Researcher: Which surface of the target does the binder cover?

Modeller: Mainly a helical face, with acidic and basic side chains and loops on either side. The target is a MoaD/ThiS family protein from the Terrabacteria group, and the binder is a nanobody. All structures and binding effects here are predictions, not experimental findings.

Researcher: The target sequence is: MNVRVYATLRPIVGGKEAQLTTGAGDTFRQMIEEMITRWPELKREFFDSNGELRSNIHIFLNGRDVRYLGGLDTTIPENADVCIFPPVGGGMPR

The starting nanobody, numbered sequentially rather than by an antibody scheme, is: QVQLVESGGGLVQPGRSLRLSCAASGYAVSSYAMAWYRQAPGKQRELVASILTKGETYYADSVKGRFTISRDNGKNTVYLQMNSLKPEDTAVYYCNVLLGIYWGQGTQVTVSS

Here is the predicted structure of the unmutated complex.
């Protein structure tokens, strides 16, 4: 599937989108694992020093932050619209 | 409690091979993306190889074509086959879950004449 990435994530993945083998039926944890394997710098962008997903990084599934769903254990549906906002200030609009 | 024990390191001549083992207890290695990292003196720890839960593998450019990561779910063990070893491969090698932040002692690999 294609995942849209924003701001400081774009130079890391080399564009506006990451094309992944992870897709429908997989979890967001598997998506993150593929991304970090391909772009190791993303581990520090996504996770703090305690190994927890940074509170100011947002992974949206169809416009909803996955934290309000099953977190990283959320299953990716068919035709999912997925985007990721980095932990820079002001990244979460009102 | 999750535990990972690395073994198989040693002193070898350039061009030789080693196989590192990572025995896990407390969880199934098939349930997590697993990785080998290494840290040379004075350098930061770097990702060397990973194997995803679906079996896809990835390698750092410096080891691609020489190293192979694999998993034996029956033995609950992850391996790193290191062929054509170079002095630049000298480091402490660590096994971990890909997203892990806690490190064991690792296993020393030294490639020298």
């Amino acid at each position: 599937m294609n995942v849209r990435v924003y701001a400081t994530l774009r130079p890391i993945v080399g564009g506006k989108e990451a094309q992944l083998t992870t897709g429908a039926g997989d979890t967001f944890r598997q998506m993150i694992e593929e991304m970090i394997t391909r772009w190791p710098e993303l581990k520090r962008e996504f996770f703090d020093s305690n190994g927890e997903l940074r509170s100011n990084i947002h992974i949206f599934l169809n416009g909803r932050d996955v934290r309000y769903l099953g977190g990283l254990d959320t299953t990716i549906p068919e035709n999912a619209d997925v985007c990721i906002f980095p932990p820079v200030g002001g990244g979460m609009p009102r | 409690q999750v535990q990972l024990v690395e073994s198989g390191g040693g002193l070898v001549q350039p061009g030789r091979s080693l196989r590192l083992s990572c025995a896990a207890s407390g969880y199934a290695v098939s349930s997590y993306a697993m990785a080998w990292y290494r840290q040379a003196p004075g350098k930061q720890r770097e990702l060397v190889a990973s194997i995803l839960t679906k079996g896809e593998t990835y390698y750092a450019d410096s080891v691609k074509g020489r190293f192979t990561i694999s998993r034996d779910n029956g033995k609950n063990t992850v391996y790193l086959q290191m062929n054509s070893l170079k002095p630049e491969d000298t480091a402490v090698y660590y096994c971990n879950v890909l997203l892990g932040i806690y490190w064991g002692q690792g296993t020393q690999v030294t490639v020298s004449s």

What does A33→Y + S50→A + L98→R + L99→M do to it?

Modeller: Computed binding goes down sharply. Originally, A33 in CDR1 and L98 and L99 in CDR3 rest against target E33, while S50 in CDR2 hydrogen-bonds to target T37. The mutant has no reliable placement, and no single mutation can be blamed.

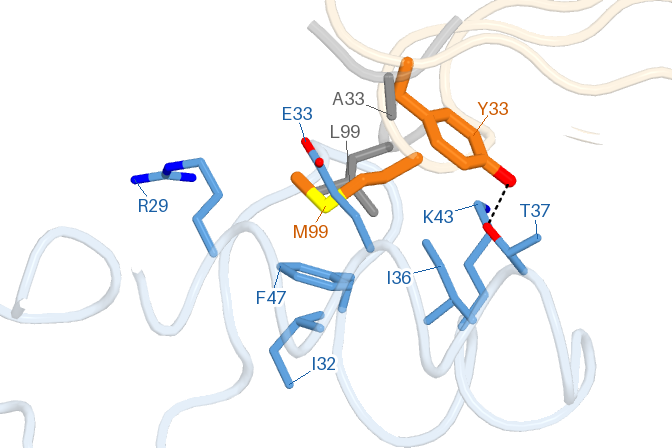
L99→M and A33→Y near target E33 and F47, with old side chains gray, new ones orange and target residues blue. Each close-up shows one of several predicted models, with close polar atoms joined by dashes; only those that persist from model to model count as bonds in the text.

Researcher: What about L52→F in CDR2?

Modeller: It comes out far behind the starting design in the prediction. L52 lies against target E33 and E34, and with phenylalanine no convincing complex forms. The ring may be too bulky there.

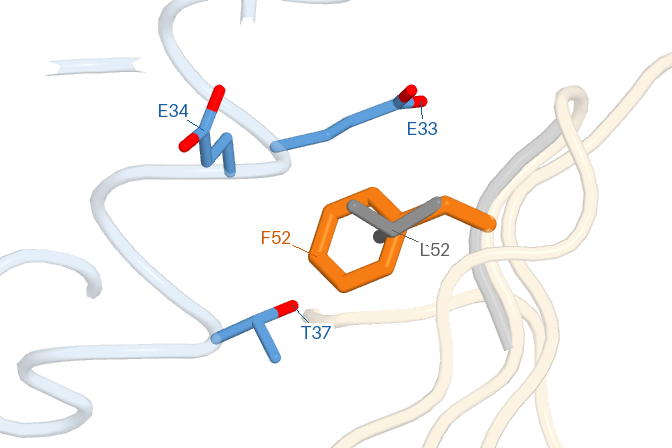
L52→F overlaid on the earlier pose, beside target E33, E34 and T37.

Researcher: And Y58→R, also in CDR2?

Modeller: Computed binding goes up, and this becomes the working design. Arginine keeps tyrosine's packing against target T37 and R38, adding a salt bridge to target E34 and a hydrogen bond to T37. These probably outweigh repulsion from nearby R38. Binder S50 and L98 also gain packing against target T37.

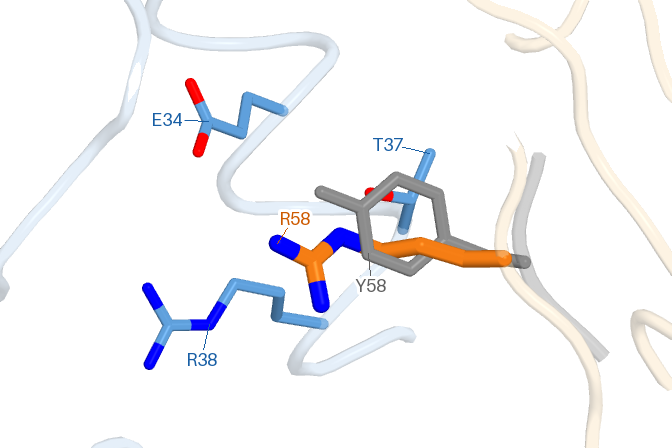
Y58→R with target E34, T37 and R38.

Researcher: How does K54→R fare on that background?

Modeller: It falls behind in the prediction. Both side chains form a salt bridge from CDR2 to target loop residue D26, so the contacts don't explain the loss.

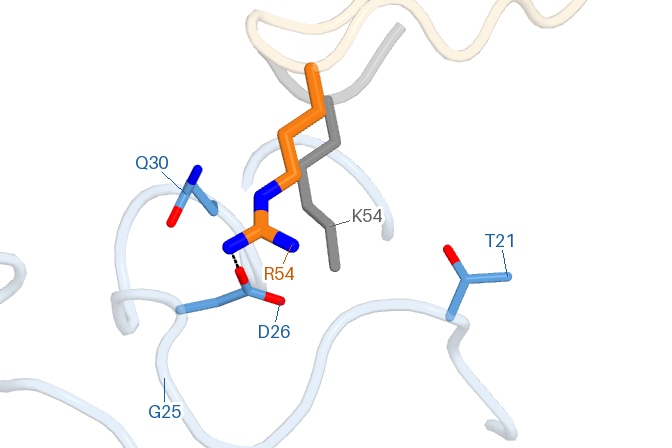
K54→R with target T21, D26 and Q30.

Researcher: What happens with A33→D + S50→L + L52→I + K54→R?

Modeller: Computed binding drops a long way, and the pose becomes uncertain. The original residues touch target D26, E33, E34 and T37. Aspartate might repel E33, but that isn't isolated, and K54→R already costs something alone.

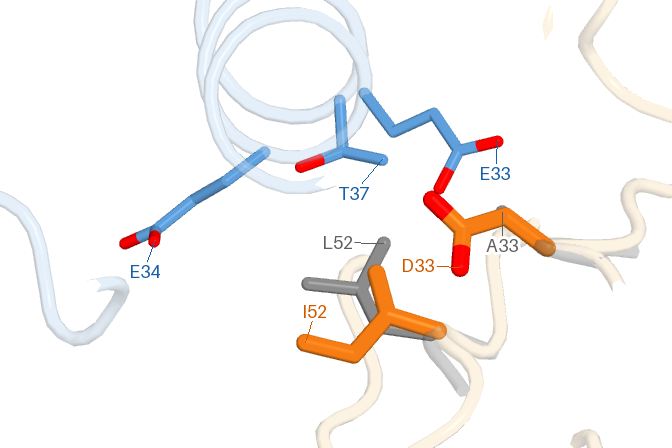
A33→D and L52→I overlaid on the earlier pose, near target E33, E34 and T37.

Researcher: And A28→D + G100→S?

Modeller: The prediction puts it far behind the working design. Position 28 in CDR1 has no lasting target contact before or after, and position 100 in CDR3 keeps its backbone hydrogen bond to target K43. Neither accounts for the drop.

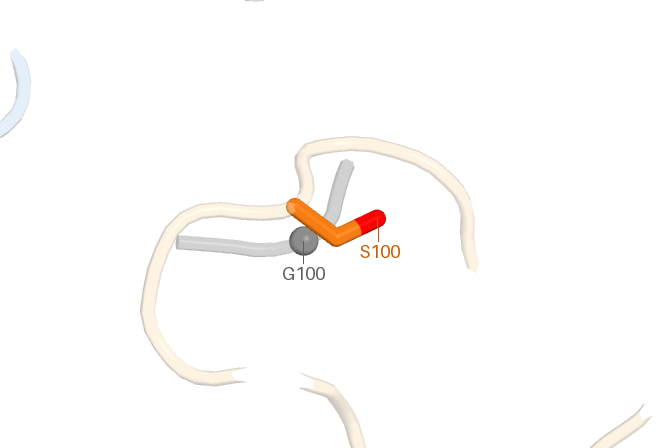
G100→S, with no target residue near enough to draw.

Researcher: What does G100→S do alone?

Modeller: Computed binding goes down, though less steeply, suggesting that A28→D adds to the pair's loss. The backbone bond to target K43 persists. Glycine's flexibility might suit this version of the loop.

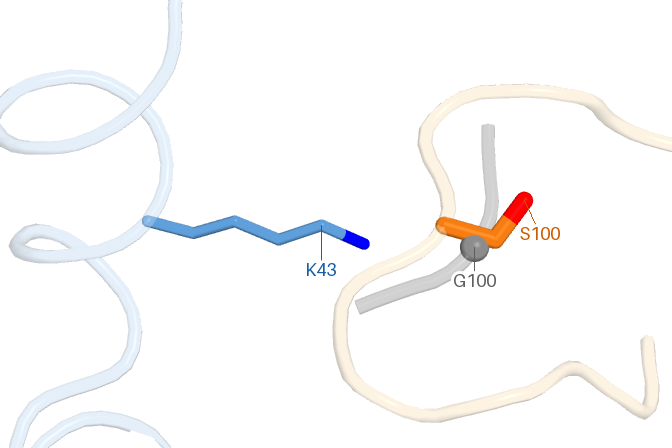
G100→S beside target K43.

Researcher: How about T53→Q + E56→D + G100→S + I101→P?

Modeller: This mutant comes out ahead in the prediction, and all four mutations carry forward. In CDR2, Q53 trades threonine's hydrogen bond to target Q30 for packing there and a hydrogen bond to target E33, which binder A33's backbone now bonds too. The shorter D56 loses a hydrogen bond to target T21, but also its closeness to the like-charged target E34.

In CDR3, S100 keeps the bond to target K43, while P101 retains isoleucine's contacts with target N50 and G51 and adds S49. Proline may stiffen the loop in a way that accommodates serine, but the gain belongs to the whole set.

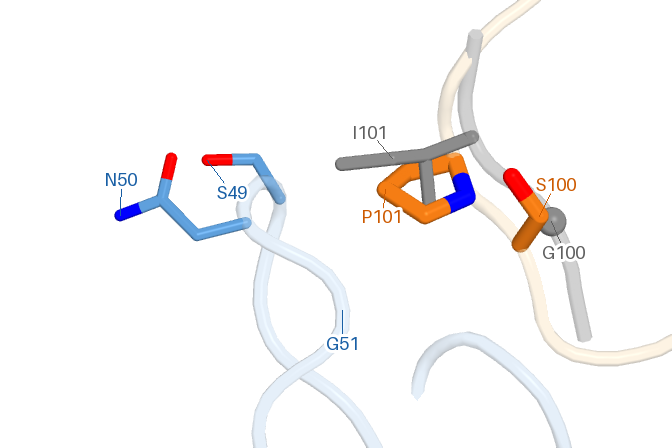
I101→P and G100→S near target S49, N50 and G51.

Researcher: From there, what does S50→G + D56→E do?

Modeller: Computed binding rises, making this the working design. E56 recovers its hydrogen bond to target T21, despite again lying near target E34. G50 gives up serine's contact with target T37, which the binder's framework L47 now meets, and Q53 gains packing against target E33. Removing the side chain may let the helix settle closer, though either mutation could be responsible.

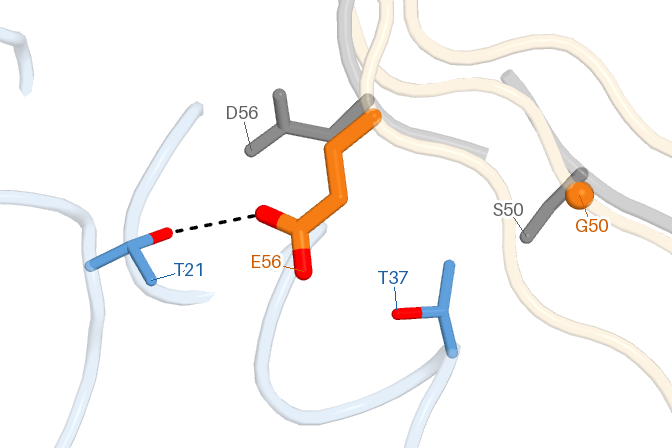
D56→E and S50→G with target T21 and T37.

Researcher: And A33→H + L52→K + Q53→H + E56→Q?

Modeller: It lands far behind in the prediction, without a dependable pose. A33, L52 and Q53 all fit around target E33, and E56 bonds to target T21. Reshaping so much of that cluster plausibly spoils the fit, even with lysine offering a complementary charge.

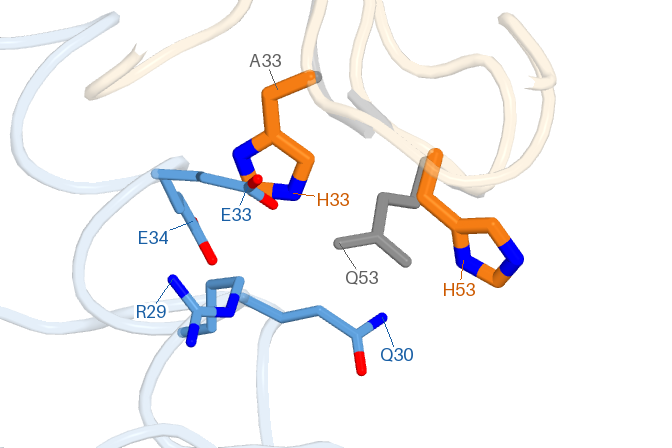
Q53→H and A33→H overlaid on the earlier pose, near target Q30, E33 and E34.

Researcher: What about R58→E + L98→F + L99→W + P101→T?

Modeller: Computed binding falls steeply, and the placement is unresolved. Glutamate would turn the salt bridge with target E34 into repulsion. The aromatics may also crowd the surface the leucines cover, target E33, I36, T37 and F47.

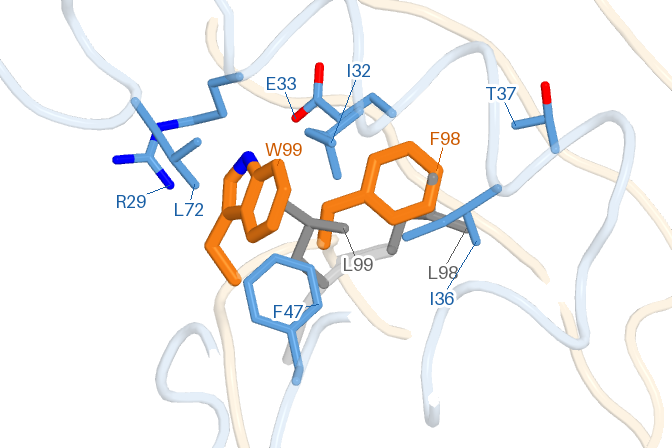
L99→W and L98→F overlaid on the earlier pose, near target E33, I36, T37 and F47.

Researcher: How does L98→H + P101→T compare with the working design?

Modeller: Far behind in the prediction, with no trustworthy pose. Binder L98 normally lies along target E33, I36 and T37, and P101 against target N50 and G51. More polar replacements may weaken that packing, but their effects can't be separated.

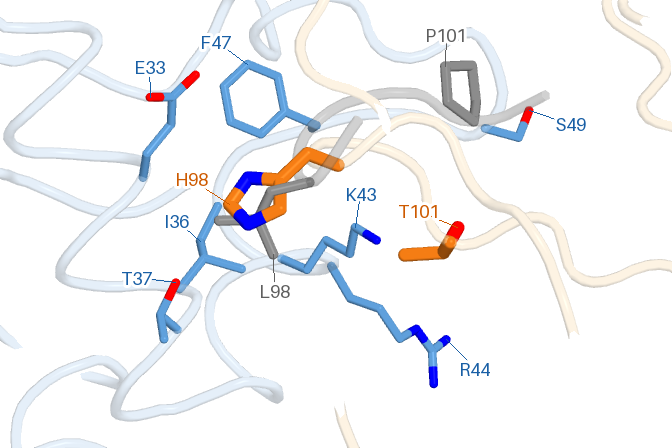
L98→H and P101→T with target E33, I36, T37 and S49.

Researcher: And A33→S + S100→G?

Modeller: Computed binding goes down a lot. S33 still touches and hydrogen-bonds to target E33, and G100 keeps the backbone bond to target K43. However, binder Q53 loses its contacts with target Q30 and E33. The added hydroxyl might displace it, or glycine might loosen the proline-containing loop.

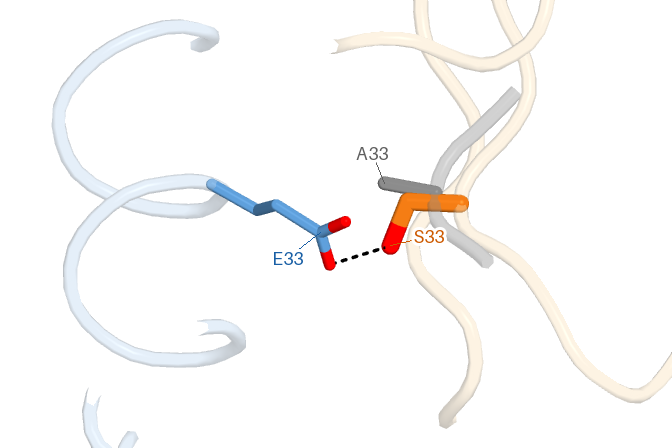
A33→S beside target E33.

Researcher: What does E56→R + R58→I + L99→F + Y102→R give?

Modeller: A large fall in computed binding, with a shifted pose. R56 gains a salt bridge to target D26 and a hydrogen bond to target T22. But I58 cannot bridge to target E34, F99 loses the packing against target E33 and F47 while making a backbone bond to K43, and R102 loses a faint touch on target N50. Framework contacts rearrange, and binder A33 loses its backbone bond. The new contacts apparently don't compensate.

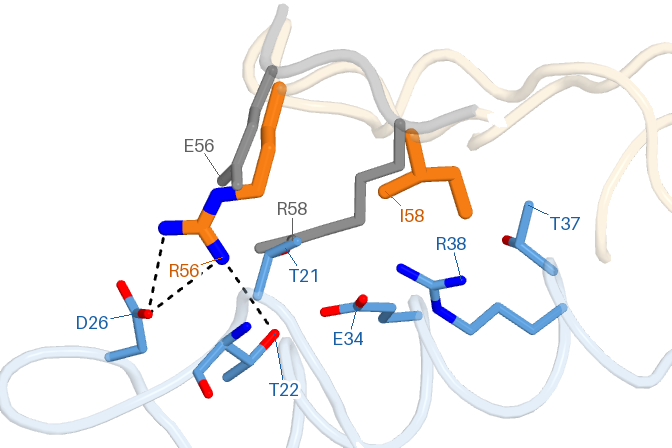
R58→I and E56→R near target T22, D26 and E34, with the old binder overlaid on the new pose.

Researcher: How about A33→R + L99→M?

Modeller: It trails by a wide margin in the prediction and has no well-defined pose. Both original residues touch target E33. Arginine's charge looks suitable, but it probably cannot fit where alanine does. Methionine may contribute too.

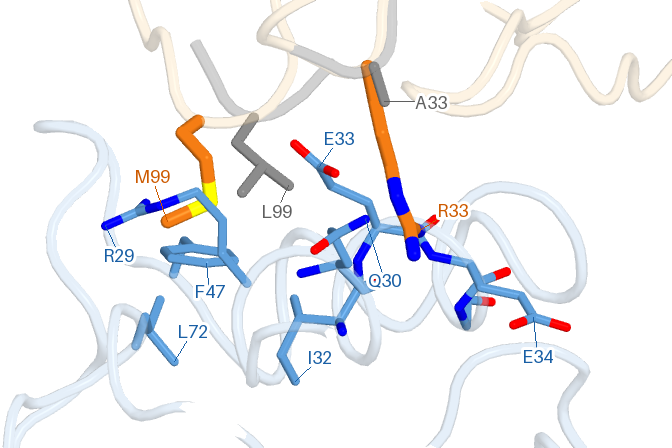
L99→M and A33→R overlaid on the earlier pose, near target E33, E34 and F47.

Researcher: And Q53→I + R58→Y?

Modeller: Computed binding goes down. I53 only grazes target Q30 and E33 and lacks glutamine's hydrogen bond. Y58 keeps the packing against target T37 and R38 but loses the E34 salt bridge. Binder A33's backbone bond also disappears, and a new hydrogen bond from framework Y37 to target K43 seems insufficient to cover these losses.

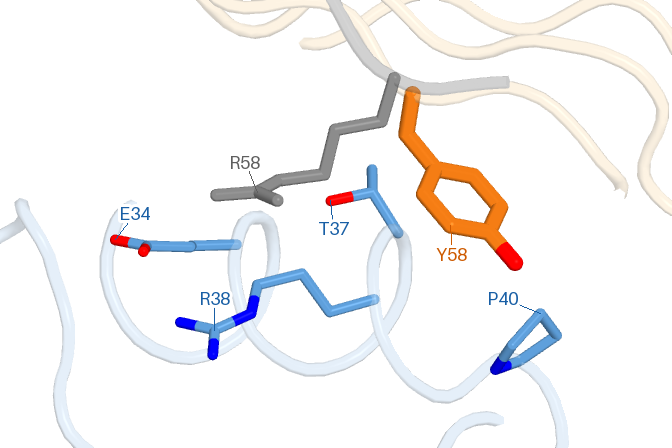
R58→Y with target E34, T37 and R38.

Researcher: What happens with Y32→H + A33→N in CDR1?

Modeller: The mutant comes out far behind in the prediction and can't be placed with confidence. Y32 only brushes target E33, whereas A33 sits against it and bonds through its backbone. That makes the larger asparagine the likelier cause, though it isn't isolated.

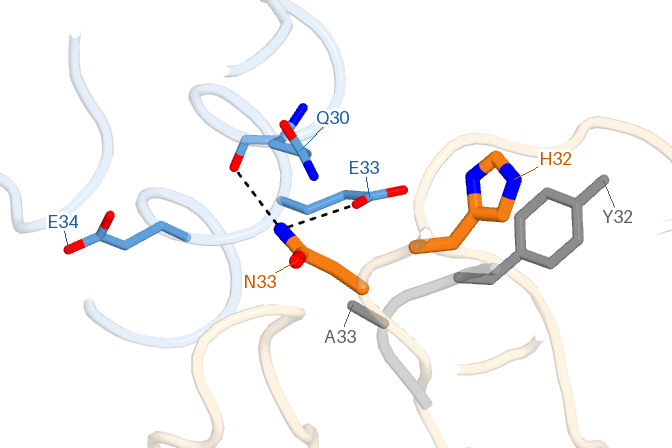
A33→N and Y32→H near target Q30, E33 and E34.

Researcher: Which design is best overall?

Modeller: The one carrying S50→G + T53→Q + Y58→R + G100→S + I101→P. It comes out far ahead of the start in the prediction, with a confidently modelled interface. Its sequence is: QVQLVESGGGLVQPGRSLRLSCAASGYAVSSYAMAWYRQAPGKQRELVAGILQKGETRYADSVKGRFTISRDNGKNTVYLQMNSLKPEDTAVYYCNVLLSPYWGQGTQVTVSS

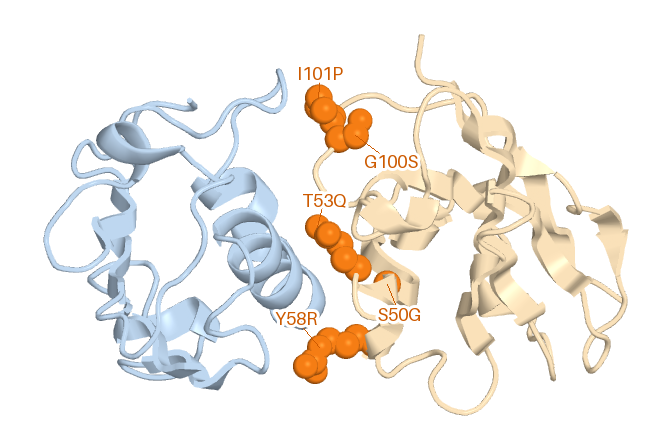
The final complex, with the target pale blue, the binder pale orange and side chains that differ from the start as orange spheres.

Researcher: So what does this target want from a binder?

Modeller: The predictions favor a close fit around target E33: a small alanine at binder position 33, leucines at 52, 98 and 99, and a hydrogen-bonding glutamine at 53. Around that, they favor arginine at 58 for target E34, lysine at 54 for target D26, and glutamate at 56 for target T21. The CDR3 backbone holds target K43, P101 meets the target's N50 and G51, and G50 accompanies framework packing against target T37. Of the retained mutations, only Y58→R shows a predicted gain alone.

The predictions disfavor phenylalanine at 52, arginine at 54, and serine at 100 without its accompanying mutations. Every mutant replacing A33, L98 or L99 also falls far behind, though always with other changes present. Charge pairing appears to help when the central packing is preserved.